Side-chain changes in a minibinder against a cupin domain-containing protein

The starting design was a helical minibinder of 91 residues that lay across a largely loop-built surface of its target, a cupin domain-containing protein. The structures and binding effects described here were all predicted by computation, and none was measured.

Target sequence: MTNQDDVRSIRAALDSFEEHWSPRRLVSVNDYDVKVAKVQGEFTWHSHPDTDELFLVVSGSLVIQLRDGGGGGPVREVTLRPGEVFVVPRGVQHCPRADAETEIVLFEPRGTVNTGDTPSERTAQLRELD

Starting binder sequence: HHFPMTKEEFEEIMEEAEELYEEIEEIIEEHKDKDKELVQYAKQLLWLLEKAMDRLEYLFENGGGDPEQMEAVIEQMREIMKKMEEVLEEQ

The two are predicted to dock like this:
């Protein structure tokens, strides 16, 4: 049924896997994918040079540690509870942390294809475009 | 304005990234029940690399974007790959 295929459940998606730090694509909107993930512990410090990043908490609690000023400034924290969202601006170093298992939704830039887009498939696809 | 990278350059960095991705996946599988901190870090690197690869691929296929934008994504991608190489060297 096409309506069933067009409606995706965040809860059902999150319940379909147990792996941490392994995001799964739920839907795509324009240039972005809506992904879901389970996280626990502290993510490595990082930034994205040209995209903002949205975090939405479904369950648990997420603390986003931030360093303004290109990574040299003082660390500040933003805490997200279920139903809350926060956008990390491009270029801002950040480190998400979850003391207990936390379920999140992210908006991340889309890849080139919506099917079969593993790294190896992308590489083979590019070679054949010659 | 012109594209900041050639098709050959794009294919080369994507192939290098794919090789590292697969090697890190092997590390994760080998250590999944033995070293939680290594596995967590490795998974985070895969997450970051996949995002960078997707972003570079999008920019390349959509006219290359701003040259400075593409250079920043390439630099980030190489930084992630360097961290992956460090993980592999430690094993």
């Amino acid at each position: 049924m096409t309506n069933q295929d067009d409606v995706r459940s965040i809860r059902a998606a999150l319940d379909s896997f147990e792996e941490h730090w392994s995001p799964r694509r739920l839907v795509s909107v324009n240039d972005y994918d809506v992904k879901v993930a389970k996280v626990q512990g502290e993510f490595t410090w990082h930034s994205h040079p040209d995209t903002d990043e949205l975090f939405l908490v479904v369950s648990g609690s997420l603390v986003i540690q931030l360093r303004d000023g290109g990574g040299g400034g003082p660390v500040r924290e933003v805490t997200l509870r279920p139903g809350e969202v926060f956008v990390v601006p491009r270029g801002v170093q950040h480190c998400p942390r979850a003391d207990a298992e936390t379920e999140i939704v992210l908006f991340e830039p889309r890849g080139t294809v919506n099917t079969g887009d593993t790294p190896s498939e992308r590489t083979a696809q590019l070679r054949e475009l010659d | 304005h012109h594209f900041p990278m050639t098709k050959e350059e794009f294919e080369e960095i994507m192939e290098e990234a794919e090789e590292l991705y697969e090697e890190i996946e092997e590390i994760i599988e080998e250590h999944k029940d033995k070293d939680k901190e290594l596995v967590q870090y490795a998974k985070q690197l895969l997450w970051l690399l996949e995002k960078a690869m997707d972003r570079l691929e999008y920019l390349f296929e959509n006219g290359g974007g701003d040259p400075e934008q593409m250079e920043a994504v390439i630099e980030q991608m190489r930084e992630i790959m360097k961290k992956m190489e460090e993980v592999l060297e430690e094993q």

The binder's second helix made most of the contacts. Gln40, Lys43, Gln44 and Trp47 gathered around target Trp21, with Trp47 also reaching target Pro23, Phe43 and Leu106. Farther along, Lys51 formed salt bridges with target Glu53 and Glu108, and Arg55 with target Asp50. The third helix lay against the target loop from Ser47 to Asp50. Each design was made from, and compared with, the best one so far, called the baseline.

The first mutation, Asp54Asn, was predicted to be beneficial. Both side chains rested against target Gly111 from the second helix, so the contacts did not explain the gain. A neutral amide may be cheaper to shield from water than a carboxylate with no charged partner. This design became the baseline.

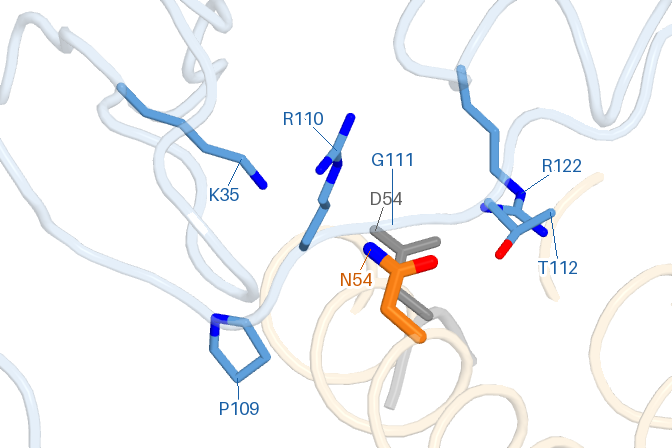
Asp54Asn near target Gly111 and Thr112, with the old side chain in gray, the new one in orange and target residues in blue. The close-ups each come from a single predicted structure, whose polar contacts are dashed; some don't hold up in repeat predictions, and the text doesn't count them.

Glu22Gln/Gln44Asn/Met53Phe was predicted to be deleterious. Gln44 had touched target Trp21 and Phe43 and hydrogen-bonded to the backbone of target Glu42 and Thr44, whereas the shorter Asn kept only Phe43. Phe53 added contact with target Pro119, and position 22 remained marginal. Lost reach at position 44 was a plausible cause, though this design did not isolate it.

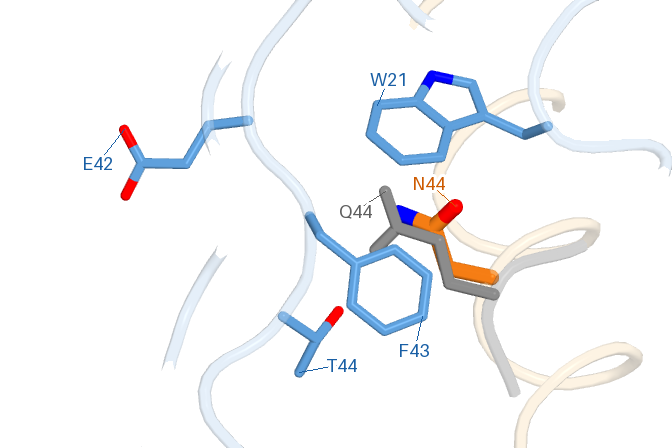
Gln44Asn beside target Trp21, Glu42, Phe43 and Thr44.

For Gln44Asp/Tyr58Asn/Gln76Phe, the predicted effect was strongly deleterious. Asp44 lost target Trp21 and the backbone bond to Glu42. Asn58 exchanged contact with target Asp31 for a bond to the Arg110 backbone, and Phe76 lay against target His48 and Pro49 but could not keep the bond to the Ser47 backbone. Any of these losses may have contributed.

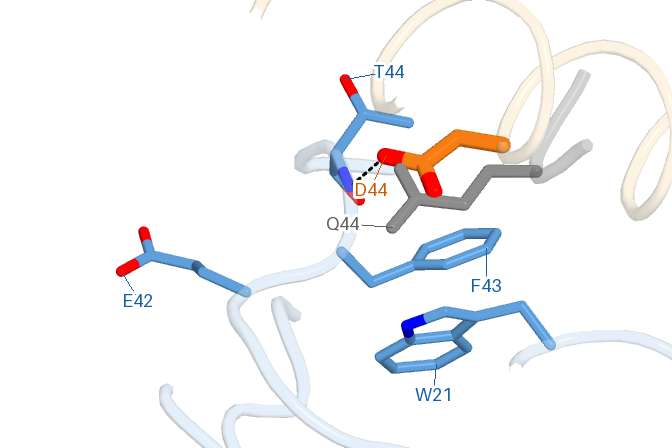
Gln44Asp with target Trp21, Glu42, Phe43 and Thr44.

Gln40Asp/Leu48Glu/Gln69Lys was predicted to be deleterious. Asp40 lost hydrogen bonds to target Trp21 and Glu42, and Lys69 lost one to target Asp50. Glu48 still touched target Phe43 and His46, but a carboxylate probably suited those rings less well than leucine had. The three effects could not be separated.

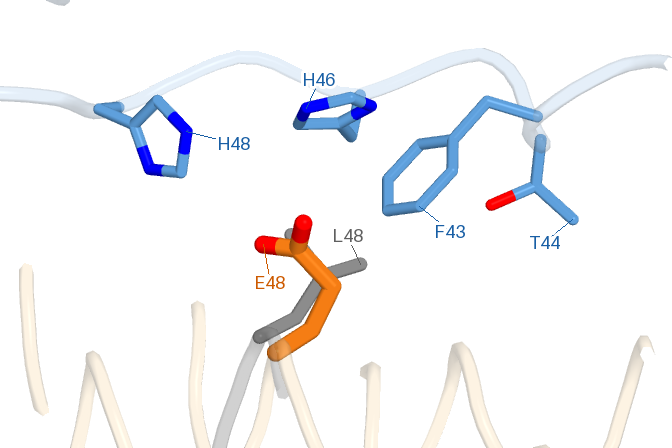
Leu48Glu next to target Phe43 and His46.

Glu50Gly was neutral in the prediction. This second-helix glutamate had only grazed target Arg122, and glycine similarly grazed target Val113, so there was apparently little to lose. The baseline was retained.

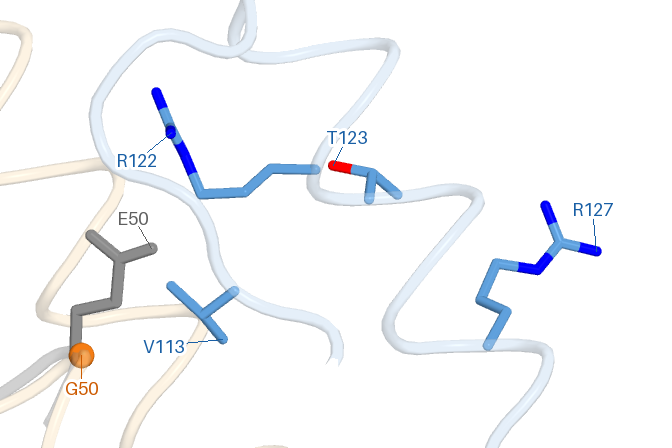
Glu50Gly near target Val113 and Arg122.

The combination Gln40Asp/Lys43Asn/Val73Tyr was predicted to be beneficial. Val73, on the third helix, had scarcely reached the target, but tyrosine covered target His48, Pro49 and Asp50 and hydrogen-bonded to Asp50. Asn43 added a bond to the backbone of target His20, while Asp40 stayed against target Trp21 without its former hydrogen bonds. The binder shifted, gaining a salt bridge from Glu18 to target Arg122 and losing the bond from Trp47 to target Glu108. Better anchoring at both ends of the site may explain the gain, although no single mutation could be credited. All three joined Asn54 in the new baseline.

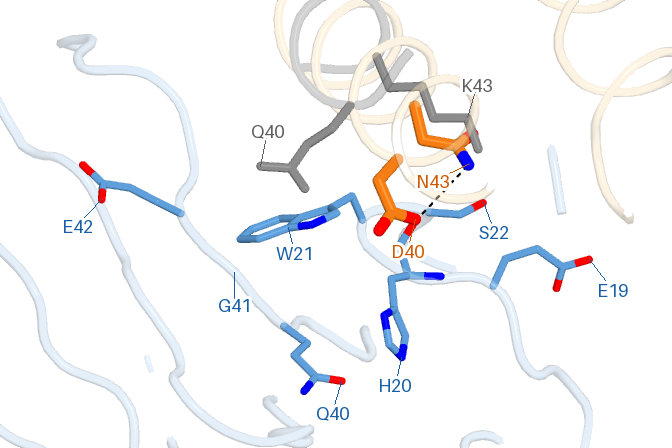
Lys43Asn and Gln40Asp around target His20, Trp21 and Glu42.

Arg55Glu was predicted to be deleterious. Arginine had formed a salt bridge with target Asp50 and a hydrogen bond to the target Arg110 backbone. Glutamate bonded instead to target His48 and Thr51, the binder moved, and Tyr73 lost its bond to Asp50. Replacing a complementary charge with a like one probably accounted for the penalty.

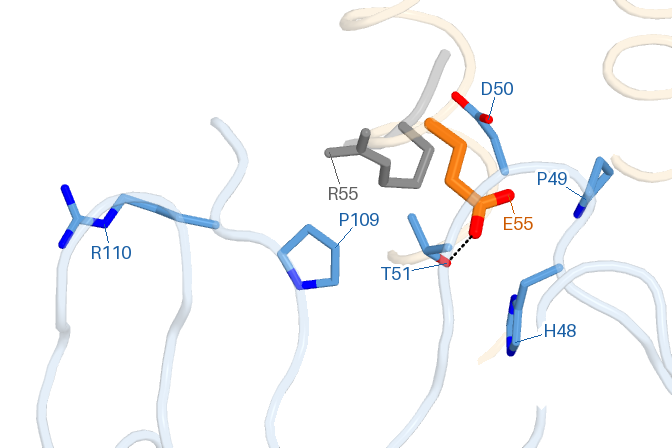
Arg55Glu among target His48, Asp50, Thr51 and Arg110.

Glu50Gly/Arg78Glu/Lys83Met had a neutral predicted effect. Position 78 made no stable target contact with either residue, and Glu50 and Lys83 had only brushed target Leu126 and Thr44, respectively, consistent with all three being peripheral.

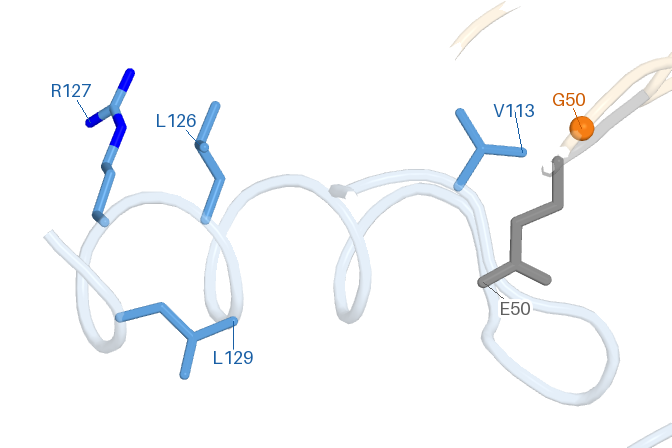
Glu50Gly near target Val113 and Leu126.

Asn43Thr/Glu50Ile/Tyr58Arg was predicted to be deleterious. Ile50 gained contact with target Val113, and Arg58 left target Thr112 for a salt bridge with Asp31. However, Thr43 lacked the bond to the target His20 backbone, and binder Arg55 switched its salt bridge from target Asp50 to Glu108. The new contacts seemingly did not make up for those displaced.

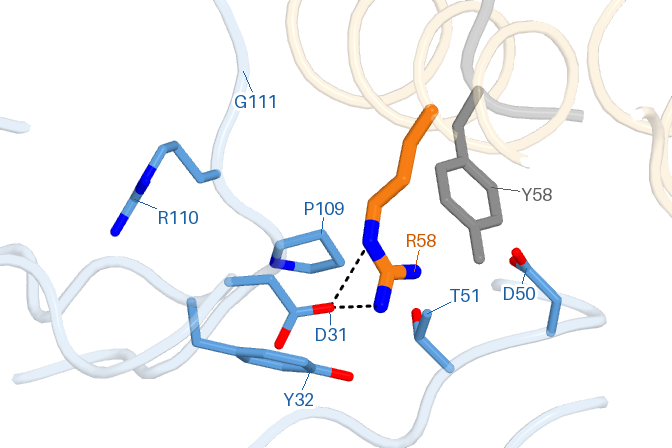
Tyr58Arg with target Asp31 and Pro109.

Glu8Lys, on the first helix, was predicted to be neutral. Neither residue engaged the target. Even so, binder Trp47 regained its bond to target Glu108 and Glu57 left target Thr112, suggesting that these contacts varied readily between models.

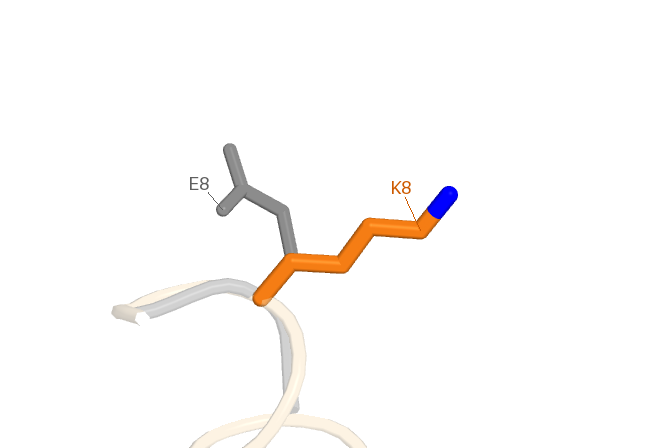
Glu8Lys, with the old binder laid onto the new pose and no target residue close enough to be drawn.

The prediction for Lys51Ser was neutral. In this baseline the lysine lay against target His48 without its original salt bridges, which may explain why a serine that hardly reached His48 was tolerated. The binder shifted, and Asn43 lost its bond to target His20.

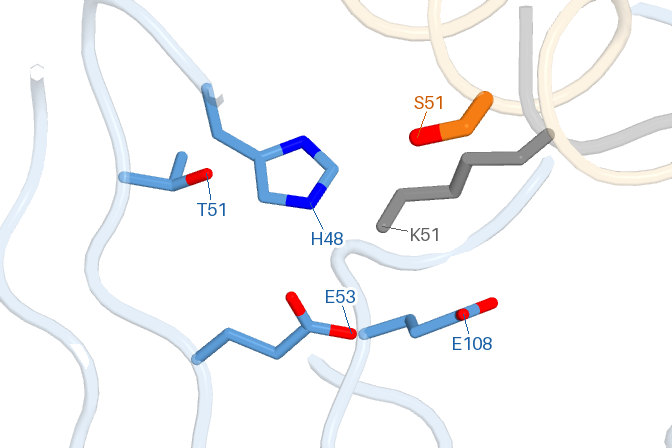
Lys51Ser near target His48, Glu53 and Glu108.

Gln69Ile was predicted to be neutral. Isoleucine could not hydrogen-bond to the target Pro49 backbone as glutamine had, but in a shifted pose it still covered Pro49 and Asp50. Nonpolar contact apparently sufficed here.

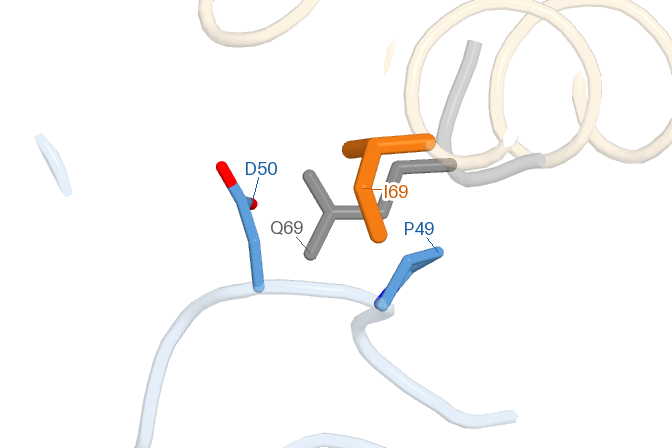
Gln69Ile against target Pro49 and Asp50.

Glu50Gly/Lys51Ser/Asn62Arg gave a neutral prediction. Gly50 and Arg62 made no lasting contacts, and Ser51 only skimmed target His48. The binder moved, but Glu50 and Asn62 had been marginal and serine had already been tolerated at position 51.

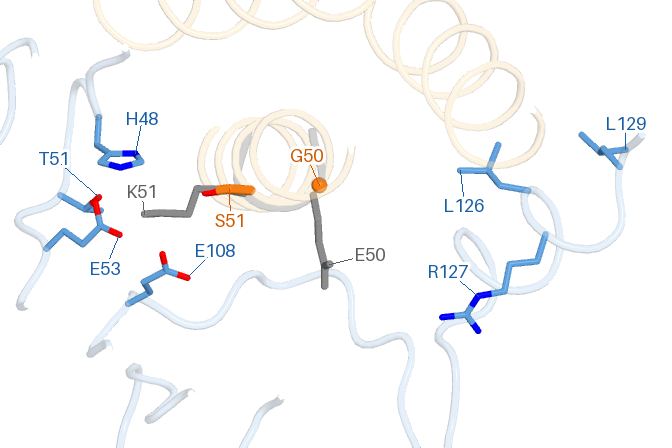
Lys51Ser and Glu50Gly with target His48, Glu108 and Leu126.

On its own, Gln44Asn was predicted to be deleterious. Asparagine kept contact with target Trp21 and Phe43, but bonded to the backbone of target Thr44 instead of Glu42. The pose shifted, and binder Asn43 and Gln69 lost their bonds to the target backbone. With the earlier Asn and Asp designs, this suggested that the site needed glutamine's extra methylene to position the amide.

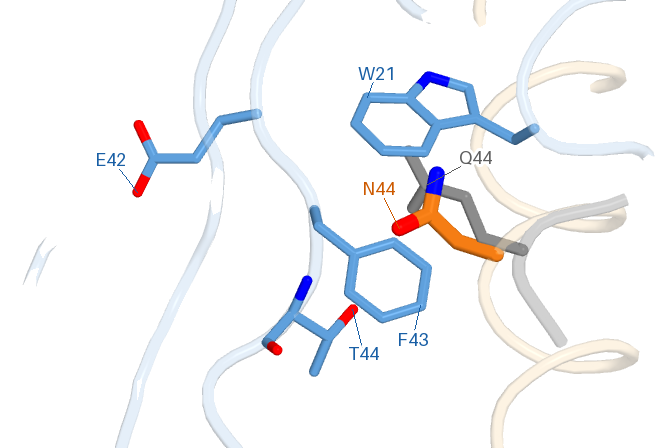
Gln44Asn between target Trp21, Glu42, Phe43 and Thr44.

Asp40Leu/Asn43Trp/Glu50Tyr was predicted to be strongly deleterious. Leu40 still touched target Trp21 and Tyr50 reached target Val113, but Trp43 abandoned target His20 and Trp21 for Arg122. Binder Lys36 also lost its bond to His20. Bulky hydrophobic residues may have disrupted this polar edge, though their individual shares were unresolved.

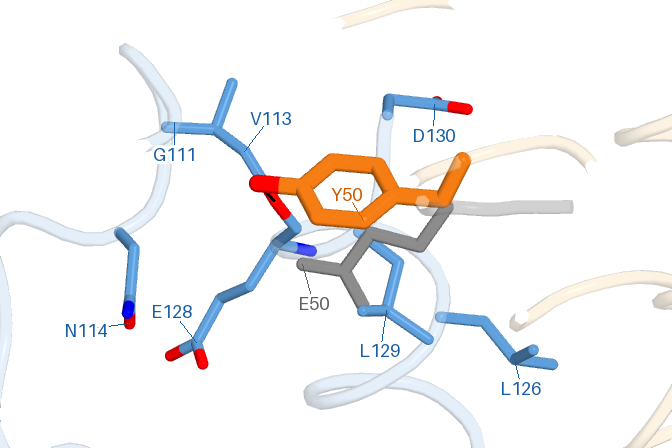
Glu50Tyr near target Val113 and Leu126.

Glu50Trp/Glu61Tyr/Asn62Lys was predicted to be neutral. Trp50 made extensive new contact with target Lys35 and Ala124 to Leu126, including a backbone bond to Ala124. Tyr61 moved from target Thr112 to Pro119, and Lys62 stayed clear. Much of the added contact involved the target's C-terminal stretch, whose partners changed between models and which may offer little firm support.

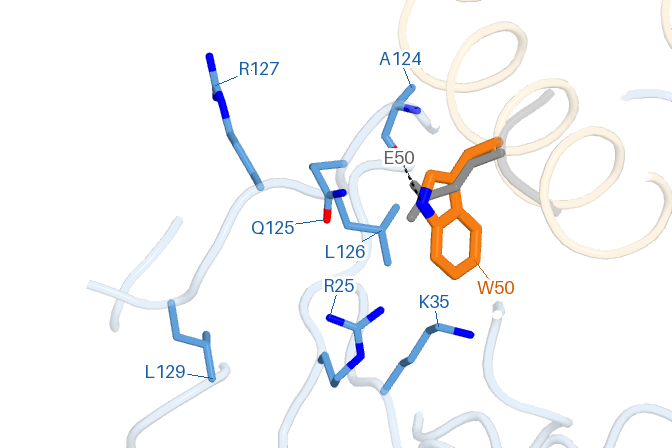
Glu50Trp with target Lys35, Ala124, Gln125 and Leu126.

For Tyr58Val/Gln69Ile/Tyr73Ile, the predicted outcome was neutral. Val58 lost target Thr112, Ile69 remained on target Pro49 and Asp50, and Ile73 kept only Pro49 as the binder shifted. Tyrosine was therefore dispensable at position 73 in this combination, perhaps because the isoleucines still covered the proline.

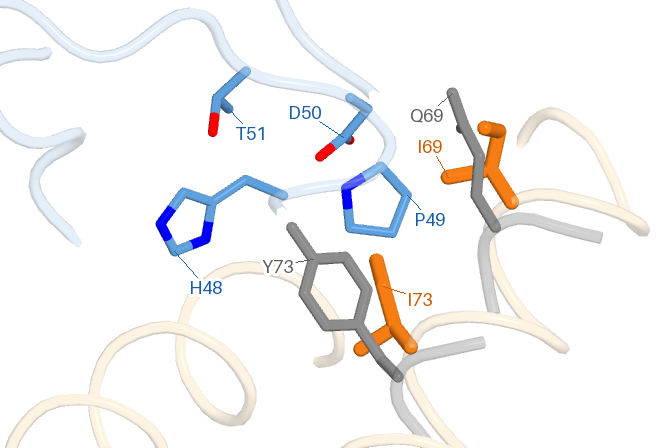
Tyr73Ile and Gln69Ile over target His48, Pro49 and Asp50.

Glu50Gly alone, on the current baseline, was predicted to be neutral. It traded a glancing contact with target Leu126 for similar ones with Val113 and Thr115, again implying that the glutamate contributed little.

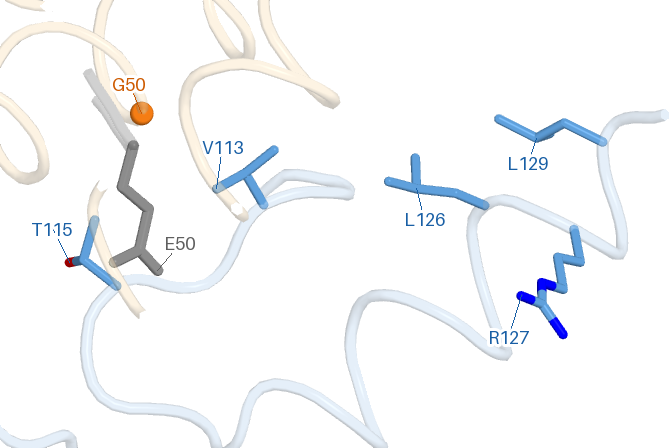
Glu50Gly near target Val113, Thr115 and Leu126.

Glu22Ala/Glu50Gly/Glu57Ala was neutral by prediction. Position 22 remained away from the target, Gly50 brushed target Val113, and Ala57 gave up contact with target Thr112. That contact had also disappeared in several other neutral designs and was probably weak.

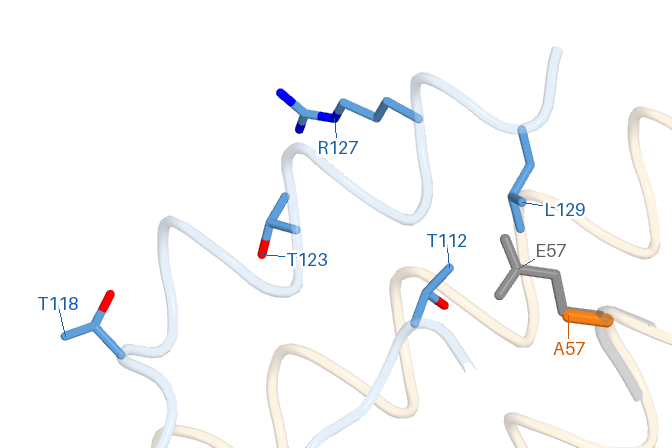
Glu57Ala near target Thr112.

The best design overall was thus Gln40Asp/Lys43Asn/Asp54Asn/Val73Tyr. Its interface was modelled with confidence, and it was predicted to be a large improvement on the start.

Final binder sequence: HHFPMTKEEFEEIMEEAEELYEEIEEIIEEHKDKDKELVDYANQLLWLLEKAMNRLEYLFENGGGDPEQMEAYIEQMREIMKKMEEVLEEQ

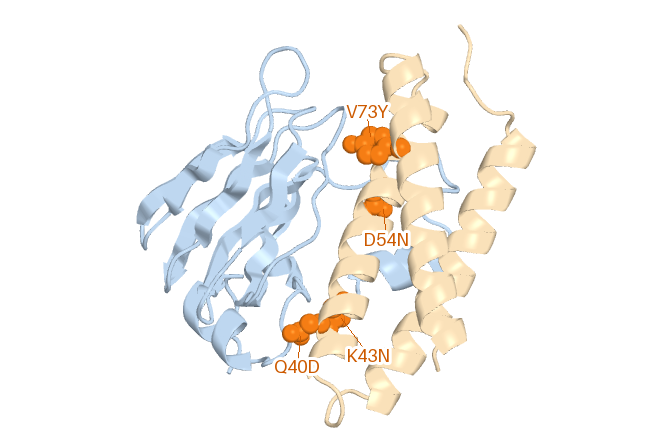
The final complex, with the target in pale blue, the binder in pale orange and side chains that differ from the start as orange spheres.

The predictions favored a binder that held two regions of the target. At the aromatic patch of target Trp21 and Phe43, they favored glutamine at binder position 44, long enough to bond to the target Glu42 backbone, and disfavored shorter replacements. Trp47 and Leu48 supplied hydrophobic packing there, although Trp47 was never varied and Leu48 changed only in combination. The small polar residues Asp40 and Asn43 suited the edge by target His20 and Trp21, where a design with bulky replacements fared poorly.

At the target loop from His48 to Thr51, the predictions favored Arg55 facing Asp50 and disfavored an acid in its place. Positions 69 and 73 appeared to need side chains that covered target Pro49, whether glutamine and tyrosine or two isoleucines. Beside target Gly111, neutral Asn54 was preferred to aspartate. Positions 8, 22, 50, 51, 57, 62, 78 and 83 tolerated change, and extra contact with the target's C-terminal stretch brought no predicted benefit.